Researcher: The surface this nanobody covers on the bacterial addiction module toxin RelE spans several strands, nearby loops and a little helix, mixing acidic and hydrophobic side chains.

The target sequence is: MRLLNKKLLEKLKRKNKGNLSLVRAIDKLIKDFEDNDWENQADLKISRADADKVHSDSFYFFNINIHRTMILIEFQDNEATVVWAGTHQEYETTFKNNRNTIKRWLRSNDWI

The starting nanobody is: QVQLVETGGGLVQPGGSLRLSCTASGFTFEYRAMNWVRQAPGKGLEWLSGISASGYTTSYADSVKGRFTISRDNAKNTLYLQMNSLQPDDTAVYFCARRRRGVKGYGLGGLDYWGQGTQVTVSS

Folding the sequences together gives this model.
């Protein structure tokens, strides 16, 4: 699957370069996307059981170590886009573990 | 507000070529898959082609495959349709349209915003 906007993940790696487990988790996430052509959510969950759908328009959170990334997946196009990436603290500050806050953030950033 | 504006239509002789443009505003164009659709006089809508947000994935209806090419320039917020080997039955109003997210399959289903269209007439 083509993974777009990887710069958000590379930035997180640079900010945390001493955290080798985070760097490896990010590299594995990228490899999992680029080595697989998932047709639907079921296929995705076989490879990435940590995929957590957070909006019906195919937005997912993934774990990268204890940290998070949000990825838009367009299965029809075999294409995914990194929407957001951050530390666990940044995730909690930005989204507050709240589906309404996630939806509002997506709308204000023109993802939906 | 979402706006899609088609340009580049006109009169062309059989066997000729035209390039249509669609300029987008009111949304982040590079995040959205786009389509071309046409409506011939007295006919229903016909889906022609689709292109992914990045431009790497394209699809075509059998009726235009090999003659038409969809492309996009995300820096200019512009969608294109290069039309070659035009024939009288290509005479139609041509629309650009945006695909809703999470739609399965190519076609008319799942298009949420449309342009006003541009007329293409193929005649001797």
């Amino acid at each position: 699957m083509r993974l777009l906007n990887k710069k958000l993940l590379e930035k997180l790696k640079r900010k945390n370069k001493g955290n080798l487990s985070l760097v490896r988790a990010i590299d594995k996430l990228i490899k999992d996307f680029e080595d697989n052509d998932w047709e639907n959510q079921a296929d995705l969950k076989i490879s990435r059981a940590d995929a957590d759908k957070v909006h019906s328009d195919s937005f997912y959170f993934f774990n990268i170590n204890i940290h998070r990334t949000m990825i838009l997946i367009e299965f029809q196009d075999n294409e995914a886009t990194v929407v957001w990436a951050g530390t666990h603290q940044e995730y909690e500050t930005t989204f507050k573990n709240n589906r309404n806050t996630i939806k509002r953030w997506l709308r204000s950033n023109d993802w939906i | 507000q979402v706006q899609l504006v088609e340009t580049g239509g006109g009169l062309v002789q059989p066997g000729g070529s035209l390039r249509l443009s669609c300029t987008a505003s009111g949304f982040t164009f590079e995040y959205r898959a786009m389509n071309w659709v046409r409506q011939a006089p007295g006919k229903g809508l016909e889906w022609l082609s689709g292109i992914s947000a990045s431009g790497y994935t394209t699809s075509y209806a059998d009726s235009v495959k090999g003659r038409f090419t969809i492309s996009r320039d995300n820096a200019k917020n512009t969608l294109y349709l290069q039309m070659n080997s035009l024939q009288p039955d290509d005479t139609a109003v041509y629309f650009c349209a945006r695909r809703r997210r999470g739609v399965k399959g190519y076609g008319l289903g799942g298009l949420d915003y449309w342009g006003q269209g541009t007329q293409v007439t193929v005649s001797s």

Numbering runs sequentially along each chain, not by an antibody scheme. What do the outcomes represent?

Modeller: Every structure and outcome reflects how a prediction model sees the interface, with nothing measured in a lab. Each design is compared with the parent sequence, the best so far. Residues belong to the binder unless I assign them to the target.

Researcher: What does Y56R+R101L+G105L do?

Modeller: Predicted affinity decreases. In CDR2, R56 puts a positive charge beside target R2. In CDR3, L101 still meets target F59 and L72 but loses arginine's salt bridge to target E74, while L105 loses a backbone hydrogen bond to target Q76. Any of these could contribute.

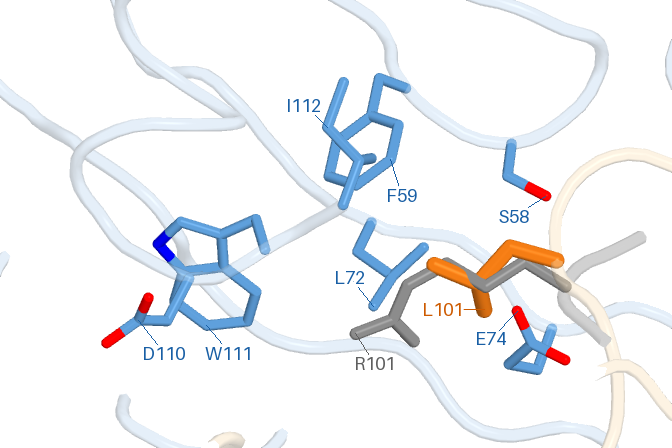
R101L is shown near target F59, L72, E74 and W111, with the old side chain gray, the new one orange and target residues blue. These views use one predicted model apiece and draw its polar contacts as dashes; the text follows the consensus of the predictions, so the two can differ.

Researcher: And G105E alone?

Modeller: It is predicted to boost binding, and becomes the parent sequence. Glycine and glutamate make the same backbone hydrogen bond to target Q76, so the contacts don't explain why.

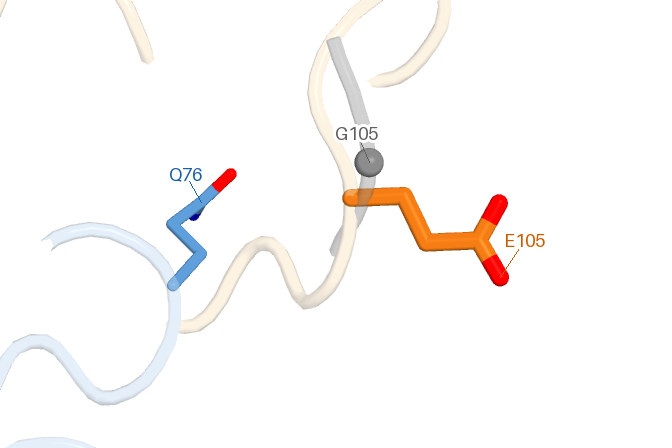
G105E is shown beside target Q76.

Researcher: How does Y31L+R101P fare?

Modeller: Predicted affinity increases, and both swaps carry forward. Residue 31, in CDR1, moves from target W111 to target N5 and T81. P101 gives up the salt bridge to target E74 and rests against target L72 and W111. Meanwhile, R32 and R98 form salt bridges with target D110, replacing hydrogen bonds from T28. That rearrangement may help, but neither swap can take sole credit.

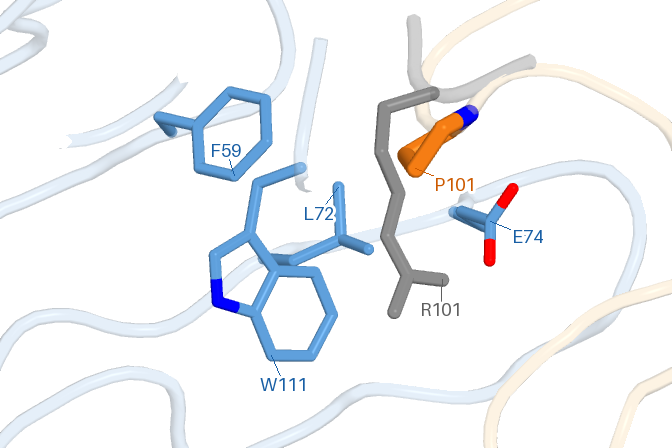
R101P is shown near target F59, L72, E74 and W111, with the old binder laid onto the new pose.

Researcher: What about L31S?

Modeller: That is a predicted loss. Serine contacts target W111 instead of target N5 and T81, and is probably too small and polar to replace leucine's packing.

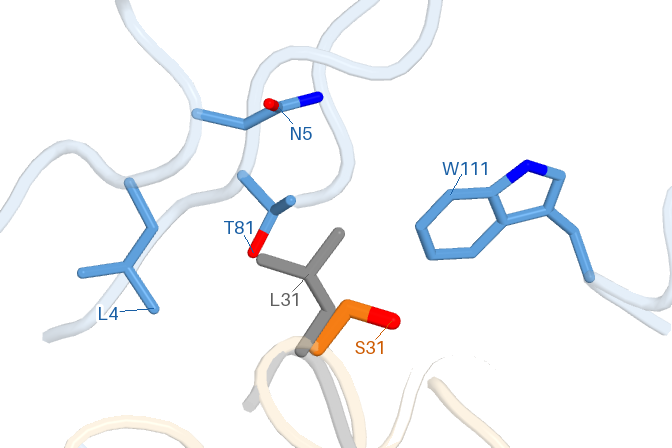
L31S is shown among target L4, N5, T81 and W111.

Researcher: What happens with T57I+P101F+K104P?

Modeller: Predicted affinity is far lower. In CDR2, I57 loses threonine's hydrogen bond to the backbone of target D77. In CDR3, P104 loses lysine's salt bridge to target D57. F101 still meets target L72 and W111, but R32 lets go of target D110. The combined polar losses may account for the result.

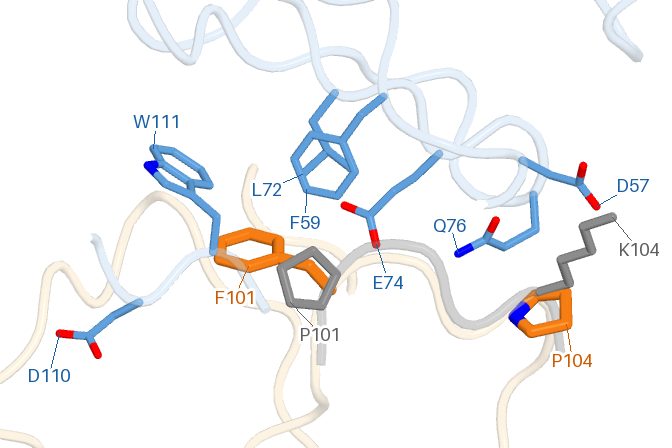
P101F and K104P are shown with target D57, L72, Q76, D110 and W111.

Researcher: And L31V+S54K?

Modeller: The pair is predicted to destabilize the complex greatly. V31 keeps target T81 but trades target N5 for W111. In CDR2, K54 retains the backbone hydrogen bond to target E79, but loses serine's side-chain bond to it and the contact with target L4. Lysine also lies against target R2, where like charges may repel.

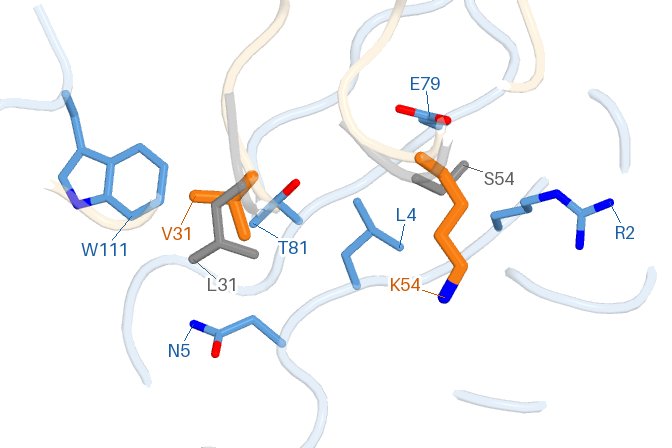
L31V and S54K are shown with target R2, L4, N5, E79, T81 and W111.

Researcher: What does L31D+K104R give?

Modeller: A large predicted loss. In the parent sequence, L31 meets target N5 and T81, and K104 pairs with target D57. This design cannot be placed reliably, so its contacts are unknown. A charge at a packing position may be costly, but the swaps aren't separated.

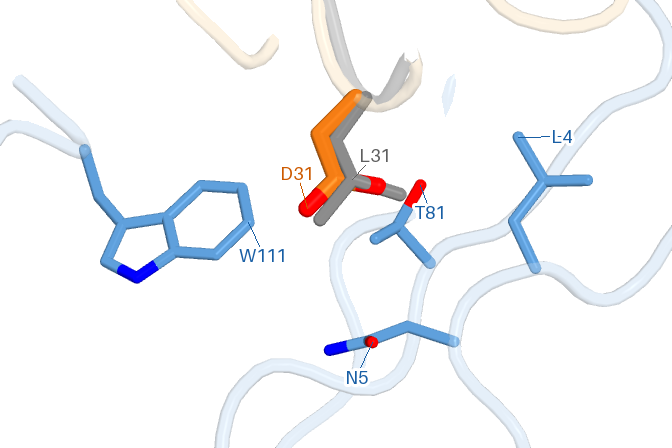
L31D is laid onto the earlier design's pose, near target L4, N5, T81 and W111.

Researcher: How about A33Y+Y56G+E105G?

Modeller: Predicted affinity is higher, making this the parent sequence. In CDR1, Y33 lies against target D77, which alanine hardly reaches. G56 gives up tyrosine's packing against target R2, while S54 and T57 gain hydrogen bonds to that arginine, perhaps because the ring is out of the way. G105 restores the backbone bond to target Q76, which E105 no longer holds by this stage, and Y106 bonds to the backbone of that same glutamine. The credit belongs to the set.

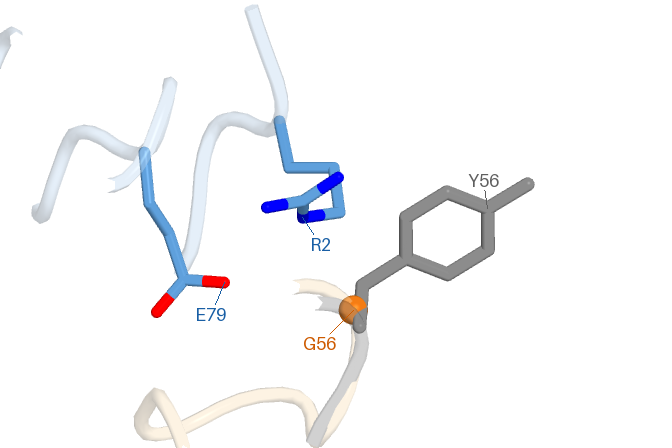
Y56G is shown beside target R2 and E79.

Researcher: What comes of L31E+K104H?

Modeller: Predicted affinity decreases sharply. The swaps replace a leucine touching target N5, T81 and W111, and a lysine paired with target D57. The new pose is too uncertain to read, but glutamate may suit that packing poorly, and mostly neutral histidine is an unlikely substitute in a salt bridge.

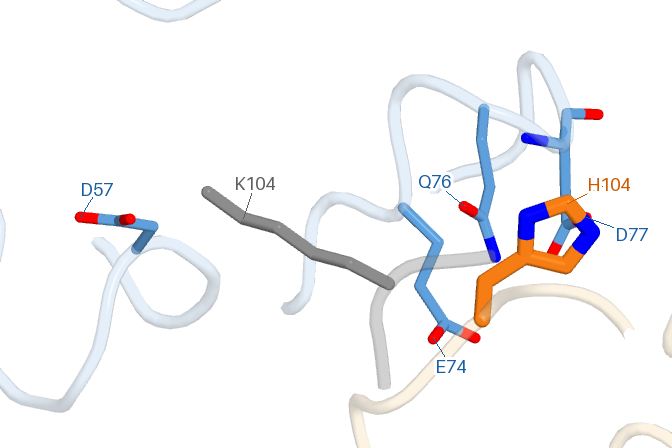
K104H is laid onto the earlier design's pose, near target D57, E74, Q76 and D77.

Researcher: And Y106H?

Modeller: Predicted affinity is about unchanged, and the parent sequence stays. Y106, in CDR3, hydrogen-bonds to target Q76 and D77, whereas histidine only grazes them. Those bonds apparently add little net stability, perhaps because water can replace them.

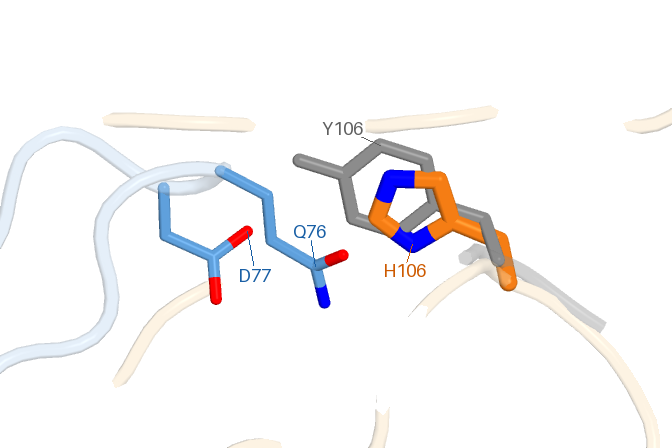
Y106H is shown beside target Q76 and D77.

Researcher: What about S52G+R99T+Y106I?

Modeller: It is predicted to diminish binding severely, and no dependable pose emerges. The swaps remove the CDR2 hydroxyl that bonds to target E79, the CDR3 arginine that bridges target E74 and D77, and the tyrosine beside target Q76. Since position 106 tolerates histidine, I suspect the other swaps more, though isoleucine could behave differently.

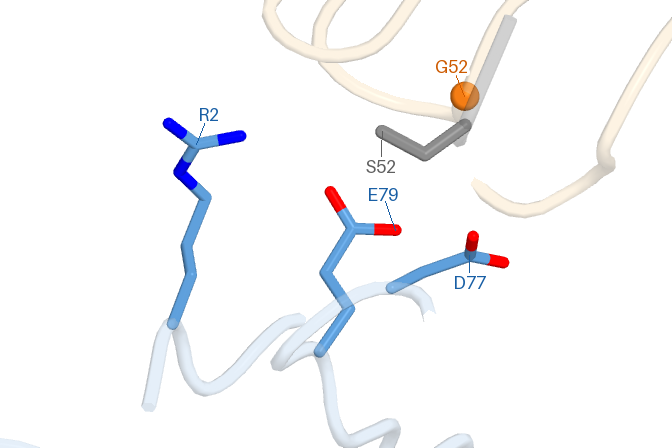
S52G is shown with target R2, D77 and E79.

Researcher: How does Y33A+K104S+G109D compare?

Modeller: Its predicted affinity is lower. A33 loses contact with target D77, and S104 cannot form the salt bridge to target D57. Residue 109, in CDR3, has no stable contact before or after. R99 also loses its salt bridges to target E74 and D77, suggesting that it depends on its surroundings for positioning.

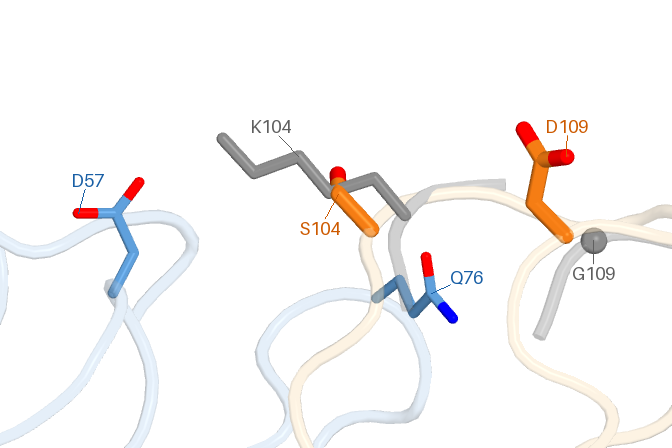
K104S and G109D are shown with target D57 and Q76.

Researcher: And Y33F+A53S+P101T?

Modeller: Together they are predicted to destabilize the complex. F33 keeps target D77 and adds target E74, while S53, in CDR2, keeps its backbone bond to target E79. T101 retains proline's contacts and adds a hydrogen bond to the backbone of target W111. Only the packing of S52 against target D77 disappears, so the contacts offer little explanation.

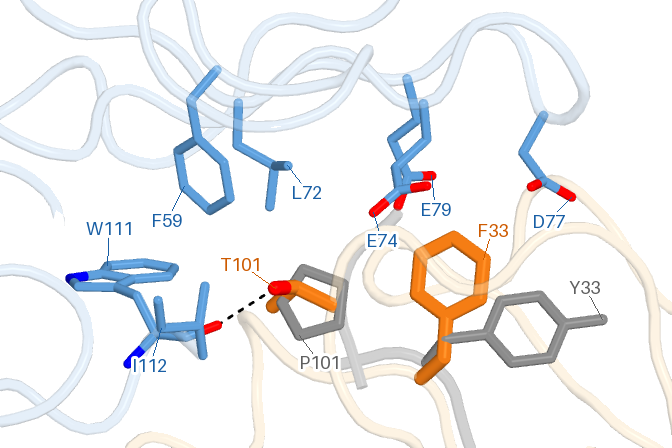
P101T and Y33F are shown with target F59, L72, E74, D77 and W111.

Researcher: What does P101L do alone?

Modeller: Predicted affinity decreases steeply. Leucine keeps target L72 and W111 but loses target F59, and L31 loses touch with target W111. Hydrophobicity alone seems insufficient here. Proline's compact ring may fit the patch better while restraining the shape of CDR3.

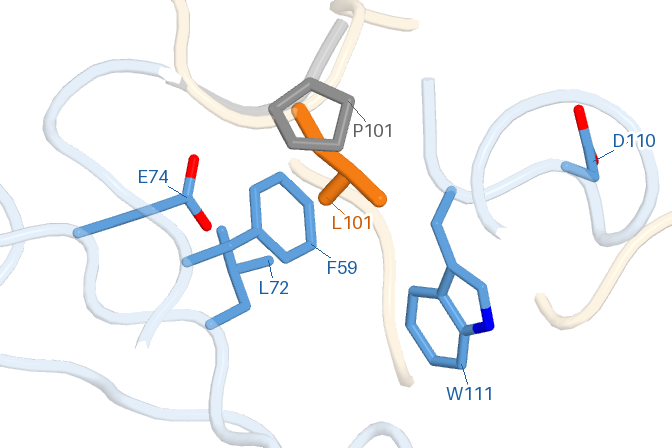
P101L is shown near target F59, L72 and W111.

Researcher: How about G56Q+R99T?

Modeller: The predicted loss is large. Q56 reaches target R2, but the hydrogen bonds from S54 to target R2 and from S52 to target E79 disappear. T99 loses the salt bridges to target E74 and D77. Although Y33 gains contacts with those acids, a neutral ring probably cannot replace arginine's charge. Either swap could be responsible.

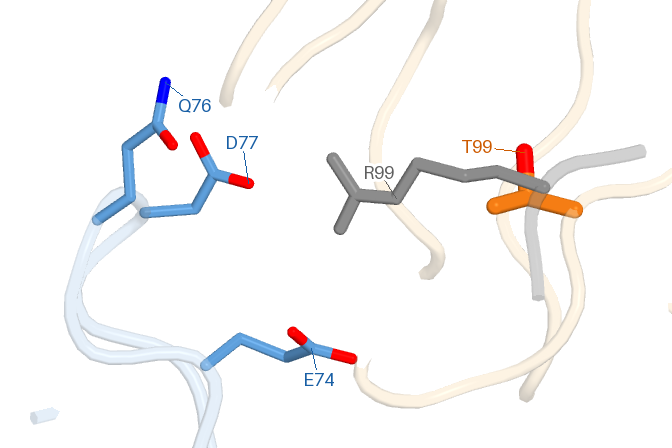
R99T is shown with target E74, Q76 and D77.

Researcher: And S54A?

Modeller: Predicted affinity holds roughly level, so the parent sequence keeps serine. Alanine loses the side-chain hydrogen bonds to target R2 and E79, yet sits against target R2 and L4 and keeps the backbone bond to target E79. Small size may matter more here than the hydroxyl.

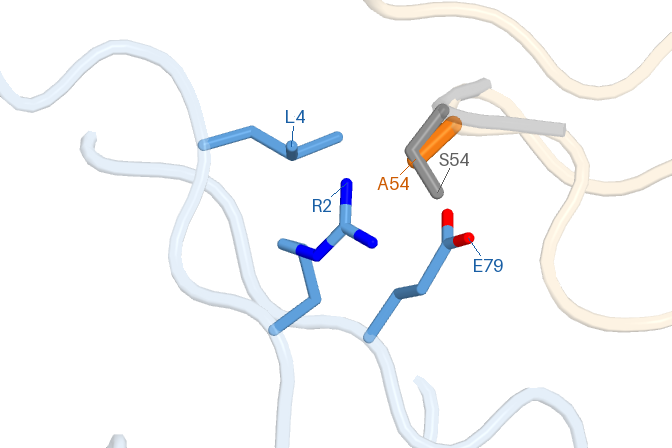
S54A is shown among target R2, L4 and E79.

Researcher: Which design ranks best overall?

Modeller: The one carrying Y31L+A33Y+Y56G+R101P, with position 105 back at glycine. Its predicted affinity is far higher than the starting nanobody's, and its interface is modelled with confidence.

Its sequence is: QVQLVETGGGLVQPGGSLRLSCTASGFTFELRYMNWVRQAPGKGLEWLSGISASGGTTSYADSVKGRFTISRDNAKNTLYLQMNSLQPDDTAVYFCARRRPGVKGYGLGGLDYWGQGTQVTVSS

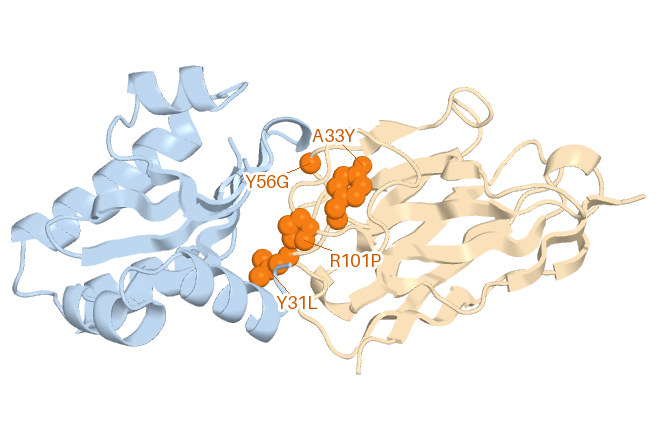
The whole complex is shown with the target pale blue, the binder pale orange and side chains that differ from the start as orange spheres.

Researcher: What does this target want from a binder?

Modeller: The predictions favor well-fitted nonpolar side chains alongside positive charges that meet the target's acids. Single swaps support proline over leucine at 101, against target F59, L72 and W111, and leucine over serine at 31, against target N5, T81 and W111.

The favored charges are R99 at target E74 and D77, K104 at target D57, and R32 and R98 at target D110. Their support comes from contacts or combined swaps, as does the case for Y33 against target D77. In CDR2, the predictions favor small residues around target R2, D77 and E79: S52, serine or alanine at 54, G56 and T57. CDR3 also grips target E74 and Q76 through its backbone, while position 106 accepts tyrosine or histidine.

The predictions disfavor designs with acids at 31, positive charges at 54 or 56 beside target R2, leucine or phenylalanine at 101, or neutral replacements for R99 and K104.